Biochemist: A proline sits beside a cysteine in a loop of our target, a HicA family toxin of a type II toxin-antitoxin system from the Bacteroidota/Chlorobiota group. What does a nanobody need to fit around it?

The target is: MKTRKSKDIQKTLTKKGFVLNPDKDHHKYYCLEVNGKTQAIYTYFSHGKNDYGNALMTAMKKQLKFRDTDKAESYFDCPMSKEMYLEMLRENGDLKIDK

The starting nanobody is: QVQLQESGGGLVQPGGSLRLSCAASGFTFSIASMYWVRQAPGEGREWVSVIFWGDGSTYYADSVKGRFTIARDNVKNTLYLLMDSLKSDDTAVYYCAAREKGRGRYGSIDHWGQGTQVTVSS

Modelled complex:
Amino acid sequence: MKTRKSKDIQKTLTKKGFVLNPDKDHHKYYCLEVNGKTQAIYTYFSHGKNDYGNALMTAMKKQLKFRDTDKAESYFDCPMSKEMYLEMLRENGDLKIDK
Amino acid sequence: QVQLQESGGGLVQPGGSLRLSCAASGFTFSIASMYWVRQAPGEGREWVSVIFWGDGSTYYADSVKGRFTIARDNVKNTLYLLMDSLKSDDTAVYYCAAREKGRGRYGSIDHWGQGTQVTVSS
């Protein structure tokens, strides 16, 4: 996974279906919401951490349910839209519509 | 020298069909994920479709799902967009875009085409 700035990652998540929940003292949590309903897909950021290198980005890829690095890279580089991401999750059985 | 050259745009009536082509050269097409992007007048860019090089999976914007088909020919280094049941809302400049495996800077597409105009009007 390419190294990314924390601010750029958070901007992408906000544009592509995630909602910030700042209830933790040292962490920002972003949870996926679909039709106003929170899903069990989330990631988090430590305050003061500016750069996410290969190890942290690889962990985030897994938290966001990506099985392919190319798709994860395309999500963060803006080509893969929110709708395309949700379609991937549905195809993989990671999105629970009955909730 | 990398080149992406779109063709096949034009004027078409609502309900009509078009096939867009994007001829690629100067990079390894077979390990690039390929995109169609459109921009209507006065609007931002919309990611229309993608075909990933790895598993060959395809994804579409909800606005075109069921009407548009993305395809690639790795022998001819050509990307296609088959557009059926065209609507006035499909009027835009259509761009071909490429992201190479393991290339590109953070947050960007590696290569863009020049665009081809599609106009859907009676």
């Amino acid at each position: 996974m390419k190294t990314r700035k924390s601010k750029d990652i958070q901007k992408t998540l906000t544009k592509k279906g995630f909602v910030l929940n700042p209830d933790k003292d040292h962490h920002k949590y972003y949870c996926l919401e679909v039709n106003g309903k929170t899903q069990a897909i989330y990631t988090y950021f430590s305050h003061g951490k500016n750069d996410y290198g290969n190890a942290l980005m690889t962990a985030m890829k897994k938290q966001l349910k990506f099985r392919d690095t190319d798709k994860a890279e395309s999500y963060f580089d803006c080509p893969m839209s929110k709708e395309m991401y949700l379609e991937m999750l549905r195809e993989n059985g990671d999105l629970k519509i009955d909730k | 020298q990398v080149q992406l050259q779109e063709s096949g745009g034009g004027l078409v009536q609502p309900g009509g069909s078009l096939r867009l082509s994007c001829a690629a050269s100067g990079f390894t097409f077979s390990i690039a994920s390929m995109y169609w992007v459109r921009q209507a007048p006065g609007e931002g860019r919309e990611w229309v479709s993608v075909i990933f090089w790895g598993d060959g999976s395809t994804y579409y914007a909800d606005s075109v799902k069921g009407r548009f088909t993305i395809a690639r020919d790795n022998v001819k280094n050509t990307l296609y967009l088959l557009m059926d049941s065209l609507k006035s809302d499909d009027t835009a400049v259509y761009y071909c875009a490429a992201r190479e495996k393991g290339r590109g800077r953070y947050g960007s597409i590696d290569h863009w085409g020049q665009g081809t105009q599609v106009t859907v009007s009676s």

Structural biologist: Every structure and outcome here is a model's prediction, with no measurement behind it. Numbering runs sequentially along each chain, without an antibody scheme. Each trial changes the best binder so far, the template, and is compared with it.

Biochemist: Is binding impaired by R to Y at position 99, in CDR3?

Structural biologist: No, it's predicted to be preserved, and the template stays. Arginine forms a salt bridge with target D77 and rests against E73. Tyrosine keeps that packing and hydrogen bonds to target K2, E73 and D77, which may make up for the lost charge pair.

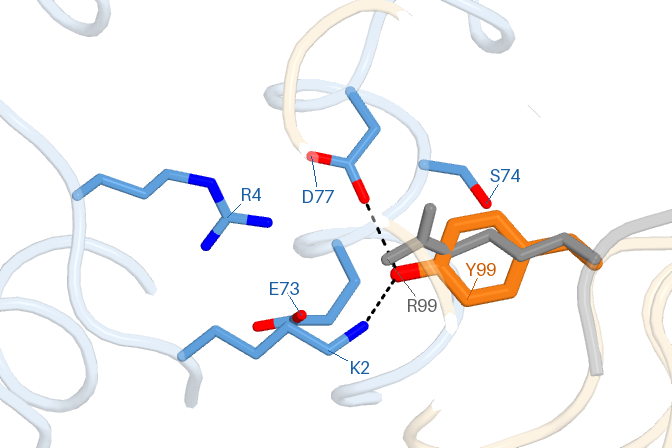
R to Y at position 99, old side chain gray and new orange, with target K2, E73 and D77 in blue. In every panel, a dashed line is a polar contact in that particular model; the text counts only contacts that most of the models share.

Biochemist: Up, down or flat: binding after S to A at position 33 in CDR1, W to L at 53 in CDR2, and D to R at 110 in CDR3?

Structural biologist: Up, by prediction, so this becomes the template. Positions 33 and 53 give up hydrogen bonds to target D70, and binder Y35 loses one to S74. In exchange, binder A32 settles against D70, V50 meets target P79 and M84, and the new R110 reaches target C78. Added packing may outweigh the lost bonds, but no single change can take the credit.

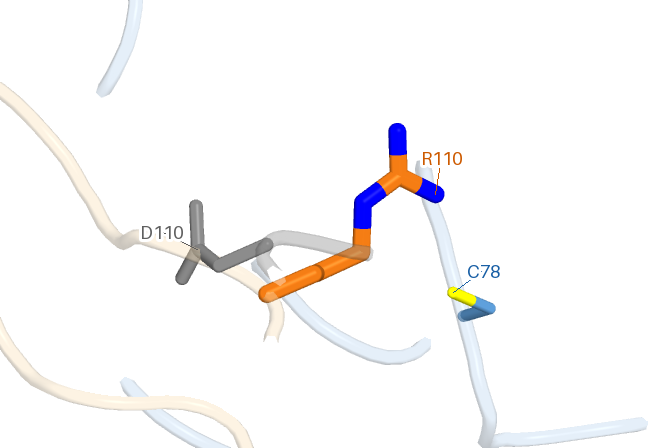
D to R at position 110, with target C78.

Biochemist: Would Y to E at position 59, in CDR2, bind better or worse than the template?

Structural biologist: Far worse, the model predicts. Tyrosine hydrogen bonds to target K71 and lies against M80, M84, E87 and M88. The variant cannot be placed reliably, but a carboxylate seems poorly suited to a patch of methionines with an acid beside it.

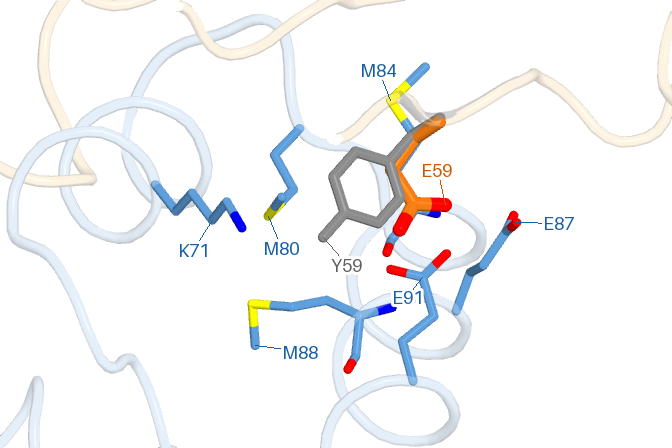
Y to E at position 59, overlaid on the earlier pose, with target K71, M80, M84, E87 and M88.

Biochemist: Is R to I at position 110 predicted to strengthen or weaken binding?

Structural biologist: Neither; predicted binding stays about the same, and we keep arginine. Isoleucine loses the touch on target C78 and finds no lasting partner, so that contact appears dispensable.

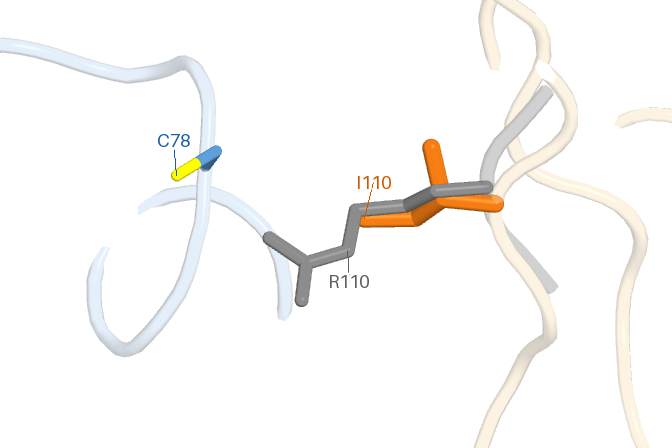
R to I at position 110, with target C78.

Biochemist: Does A to N at position 33 impair binding?

Structural biologist: Yes, modelled binding is impaired. Alanine has no steady contact, whereas asparagine presses on target D70 and hydrogen bonds to it. Binder Y59 also gains a bond to target E91. However, binder A32 comes off D70 and R110 off target C78. The larger side chain may disturb how the binder sits, despite the extra bonds.

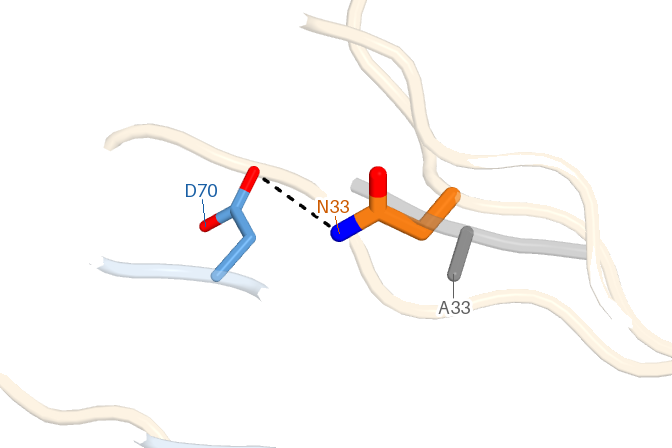
A to N at position 33, with target D70.

Biochemist: Is binding up, down or flat after V to F at position 50, in CDR2?

Structural biologist: Down, in the prediction. The ring touches target P79 and M84, just as valine does, but binder F52 loses target M80, Y59 loses M88, and R110 loses C78. I infer that its bulk pushes other residues off their partners.

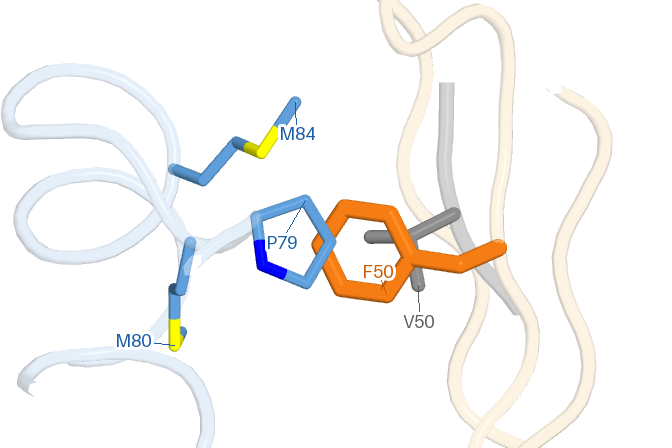
V to F at position 50, with target P79, M80 and M84.

Biochemist: Better or worse than the template with D to Q at position 55, in CDR2?

Structural biologist: Neither; computed binding is about the same, so aspartate stays. It pairs with target K71 but also sits near the negative D68. Glutamine only grazes K71, so removing an attraction and a repulsion may cancel out. Elsewhere, binder Y59 bonds to target E91, R110 meets target D77, and R99 nears the target's positive R4.

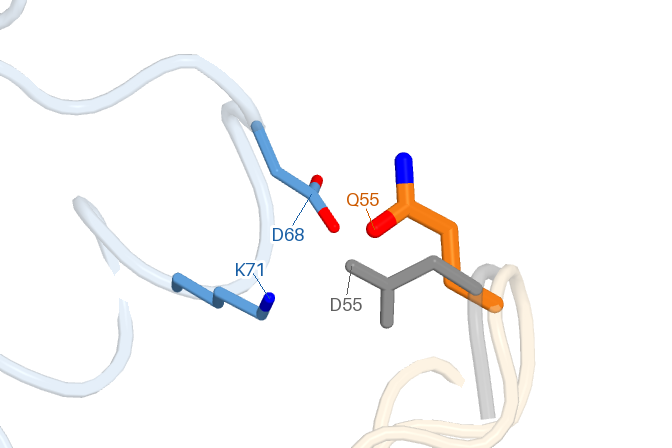
D to Q at position 55, with target D68 and K71.

Biochemist: Should K to R at position 101 with R to Y at 105, both in CDR3, strengthen or weaken binding?

Structural biologist: They're predicted to strengthen it, and both enter the template. Position 101 keeps its salt bridge with target D70, while 105 has no stable contact before or after. The gains are elsewhere: binder Y59, R99 and Y106 now rest on target K71, S74 and M1, respectively. The loop may sit more favorably, though I can't say which change is responsible.

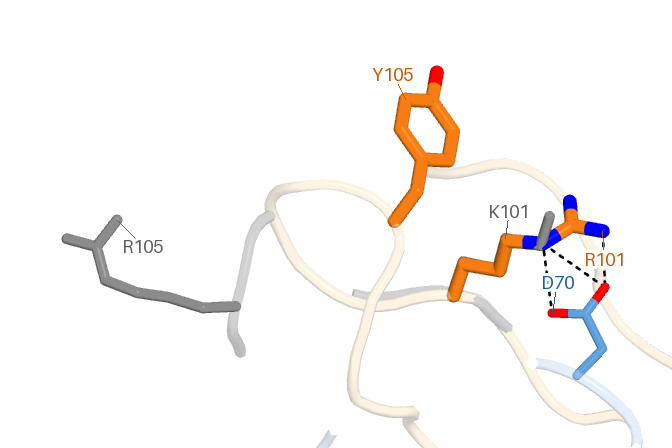
K to R at position 101 and R to Y at 105, the old binder overlaid on the new pose, with target D70.

Biochemist: Is binding impaired by Y to H at position 59 with R to A at 101?

Structural biologist: Yes, severely, by prediction. No trustworthy arrangement emerges. Histidine offers the target's methionines a smaller, more polar ring, and alanine cannot keep the salt bridge with target D70. Either loss could matter.

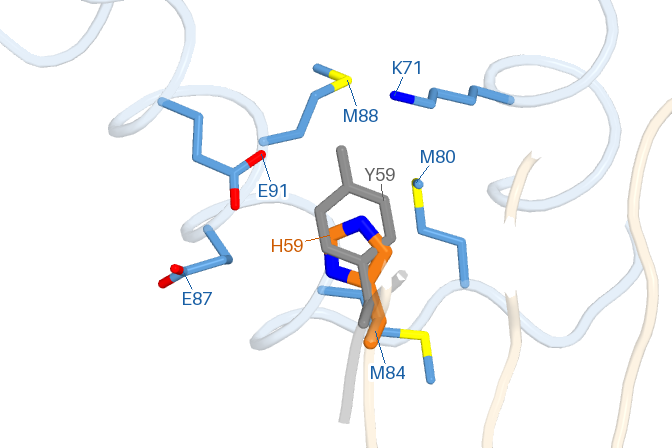
Y to H at position 59, with target K71, M80, M84, E87 and M88.

Biochemist: Up, down or flat after F to I at position 52, in CDR2?

Structural biologist: Predicted binding is far down. Phenylalanine lies against target D70, K71 and S74, along a helix. With isoleucine the model finds no convincing placement, which suggests that a shorter, branched side chain cannot replace the flat ring, even though both are hydrophobic.

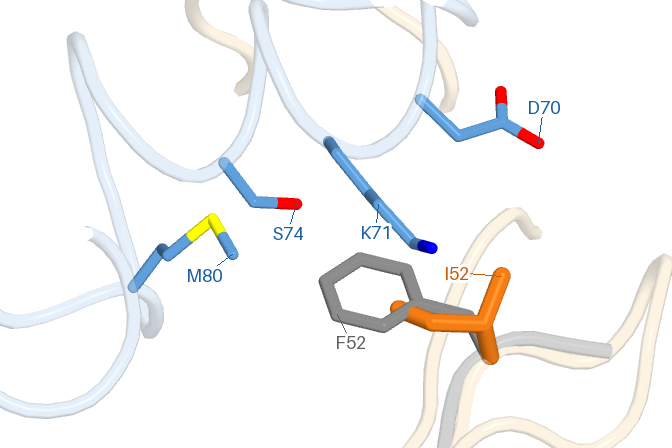
F to I at position 52, overlaid on the earlier pose, with target D70, K71, S74 and M80.

Biochemist: Would F to G at position 52, Y to W at 59 and R to W at 110 bind better or worse?

Structural biologist: Far worse than the template, as computed. The complex is too uncertain to read contacts from. Glycine removes the ring lying on the helix, tryptophan at 59 lacks the hydroxyl for target K71, and at 110 it cannot form the salt bridge that arginine now makes with target D77. Their effects can't be separated.

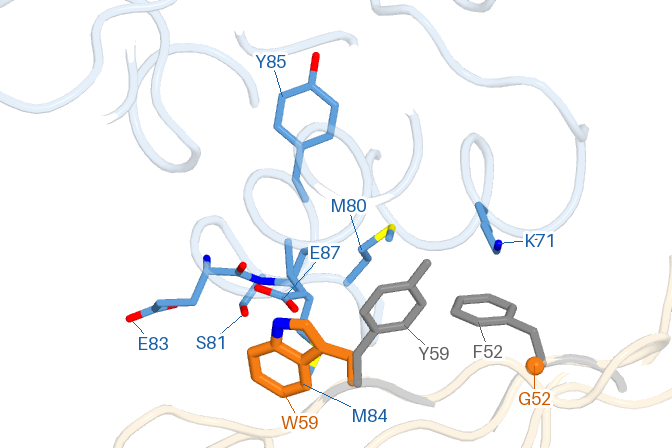
Y to W at position 59 and F to G at 52, overlaid on the earlier pose, with target K71, M80, M84 and E87.

Biochemist: Is G to S at position 54, in CDR2, expected to strengthen or weaken binding?

Structural biologist: It's expected to strengthen it, and serine joins the template. Glycine has no steady partner, whereas serine hydrogen bonds to target D68. A small hydroxyl donor suits a carboxylate, and that probably explains the gain, even as binder Y106 leaves target M1.

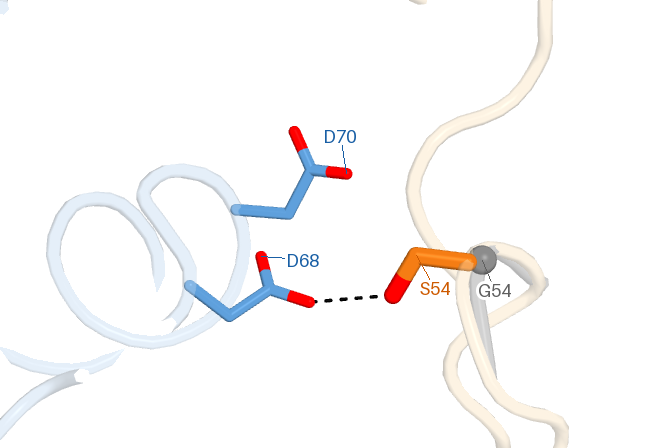
G to S at position 54, with target D68 and D70.

Biochemist: Do Y to M at position 35 in CDR1, Y to K at 59 and R to G at 110 impair binding?

Structural biologist: Yes, greatly, in the model. In the template these positions hold target P79, the methionine patch with K71, and D77. The variant sits differently: M35 skims target L20, N21 and P22, K59 bonds to the backbone of target D23 and leans on K24, and G110 holds nothing. Together the changes seem to remove too much of what anchors the binder at its site.

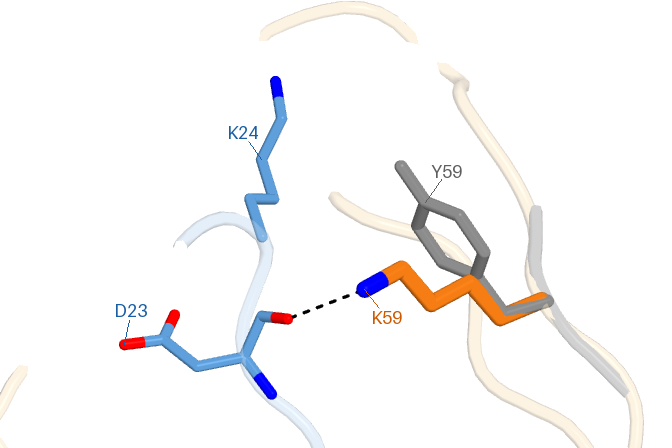
Y to K at position 59, the old binder overlaid on the new pose, with target D23 and K24.

Biochemist: Up, down or flat after R to D at position 110?

Structural biologist: Flat, by prediction, and the template is unchanged. The salt bridge with target D77 goes, and aspartate only brushes C78. Binder R99 also leaves target S74, and K65 approaches the target's positive R90. Since even charge reversal is tolerated, the earlier gain from changing 33, 53 and 110 probably owes little to 110.

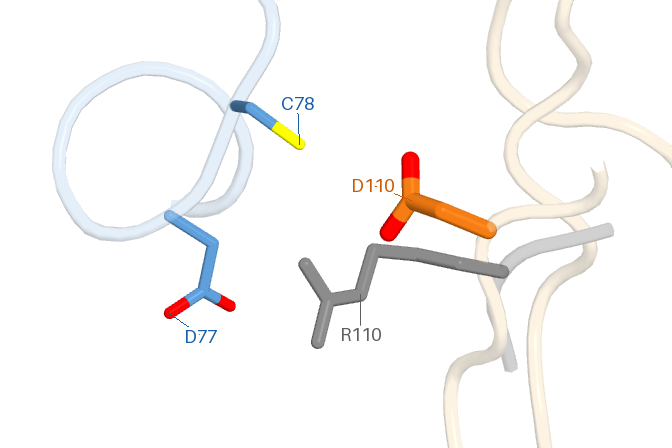
R to D at position 110, with target D77 and C78.

Biochemist: Better or worse with A to S at position 33, G to L at 107 in CDR3, and R to I at 110?

Structural biologist: Predicted binding is far worse than the template's. Position 110 lets go of target D77, and binder R99 of S74, but both losses are tolerated in the previous trial. Neither 33 nor 107 has a steady target contact before or after, so the contacts don't explain this. An effect on loop shape is one possibility.

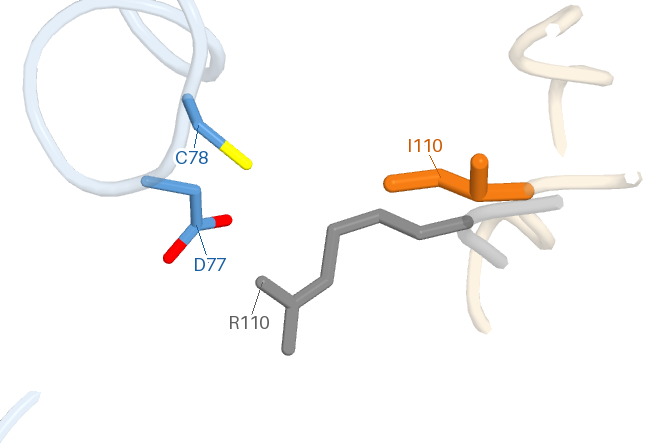
R to I at position 110, with target D77 and C78.

Biochemist: Would Y to I at position 35 with V to F at 50 strengthen or weaken binding?

Structural biologist: They're predicted to weaken it sharply. Isoleucine loses tyrosine's contact with target P79, while phenylalanine keeps P79 and adds M84. Binder R101 gains packing on target D70, but F52 leaves M80 and Y59 loses its bond to K71. Phenylalanine alone is unfavorable on an earlier template, and losing the ring at 35 may compound that.

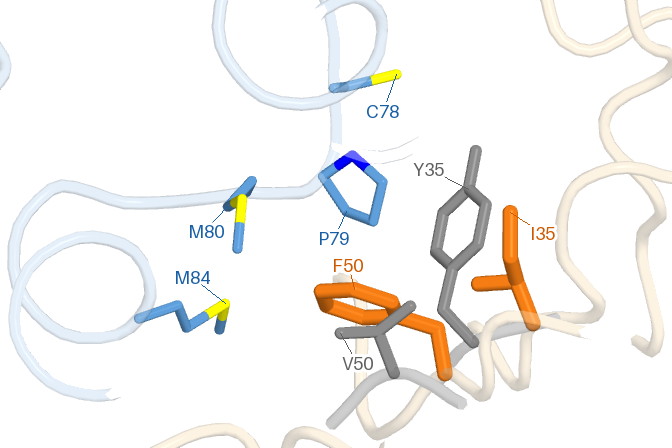
V to F at position 50 and Y to I at 35, with target C78, P79, M80 and M84.

Biochemist: Is binding impaired by Y to F at position 59?

Structural biologist: Yes, the predicted loss is large. The ring still lies against target M80, M84, E87 and M88 and touches K71, but it can no longer hydrogen bond to that lysine. Binder R99 also loses target S74 and its bond to the C78 backbone. Only a hydroxyl is removed, so it appears to help position the wider interface.

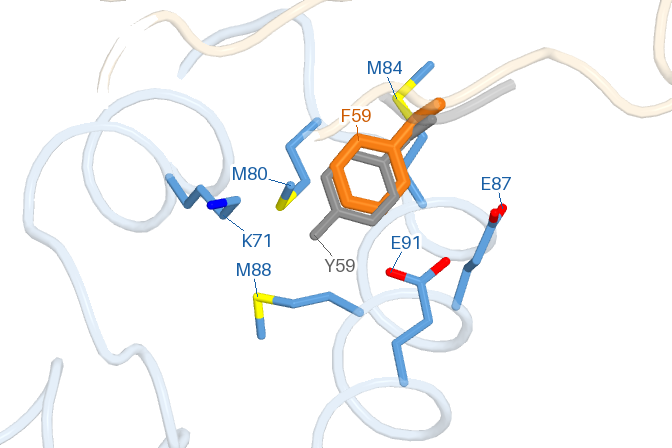
Y to F at position 59, with target K71, M80, M84, E87 and M88.

Biochemist: Up, down or flat after S to Y at position 54, R to M at 99 and R to K at 110?

Structural biologist: Far down, as modelled. Tyrosine gives up serine's bond to target D68 and scarcely reaches D70. Methionine loses arginine's salt bridge with target D77 and its bond to the C78 backbone, only grazing D70 and S74. Lysine trades the salt bridge from 110 for a bond to the D77 backbone. These polar losses plausibly add up, but none is isolated.

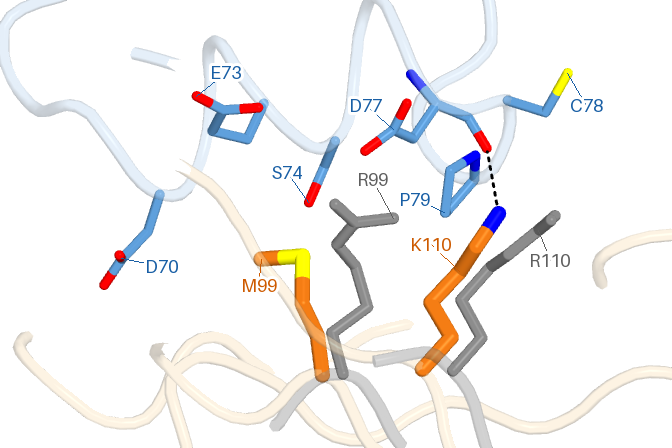
R to M at position 99 and R to K at 110, with target D70, S74, D77 and C78.

Biochemist: Which design is best overall?

Structural biologist: The template carrying A33, L53, S54, R101, Y105 and R110. It's predicted to bind far better than the starting nanobody, with a confidently modelled interface.

Its sequence is: QVQLQESGGGLVQPGGSLRLSCAASGFTFSIAAMYWVRQAPGEGREWVSVIFLSDGSTYYADSVKGRFTIARDNVKNTLYLLMDSLKSDDTAVYYCAARERGRGYYGSIRHWGQGTQVTVSS

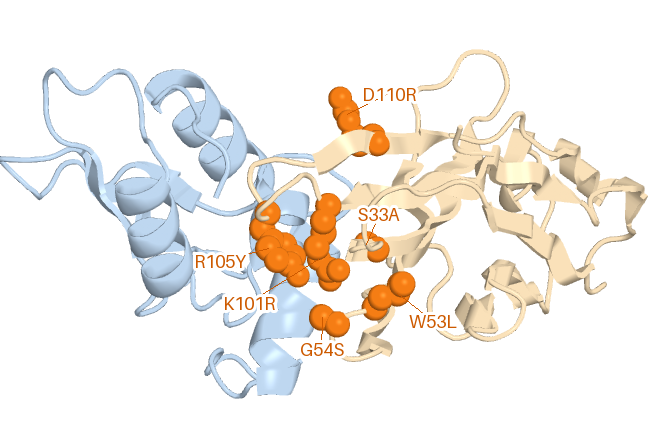
The final complex, target pale blue and binder pale orange, with side chains that differ from the start as orange spheres.

Biochemist: So what does this target want from a binder?

Structural biologist: The predictions favor an aromatic center: tyrosine at 59, with its ring on the target's methionines and its hydroxyl at K71, and phenylalanine at 52 against the helix. Binder Y35, W47 and a compact V50 surround target P79.

Around that center, they favor partners for the target's acids: serine at 54 for D68, a positive side chain at 101 for D70, and arginine or a hydrogen-bonding tyrosine at 99 for D77. Position 33 does best as alanine, while 55 tolerates glutamine and 110 accepts quite different side chains.

They argue against replacing Y59 or F52, even conservatively, and against bulk at 33 or 50, where a larger side chain comes with lost packing elsewhere.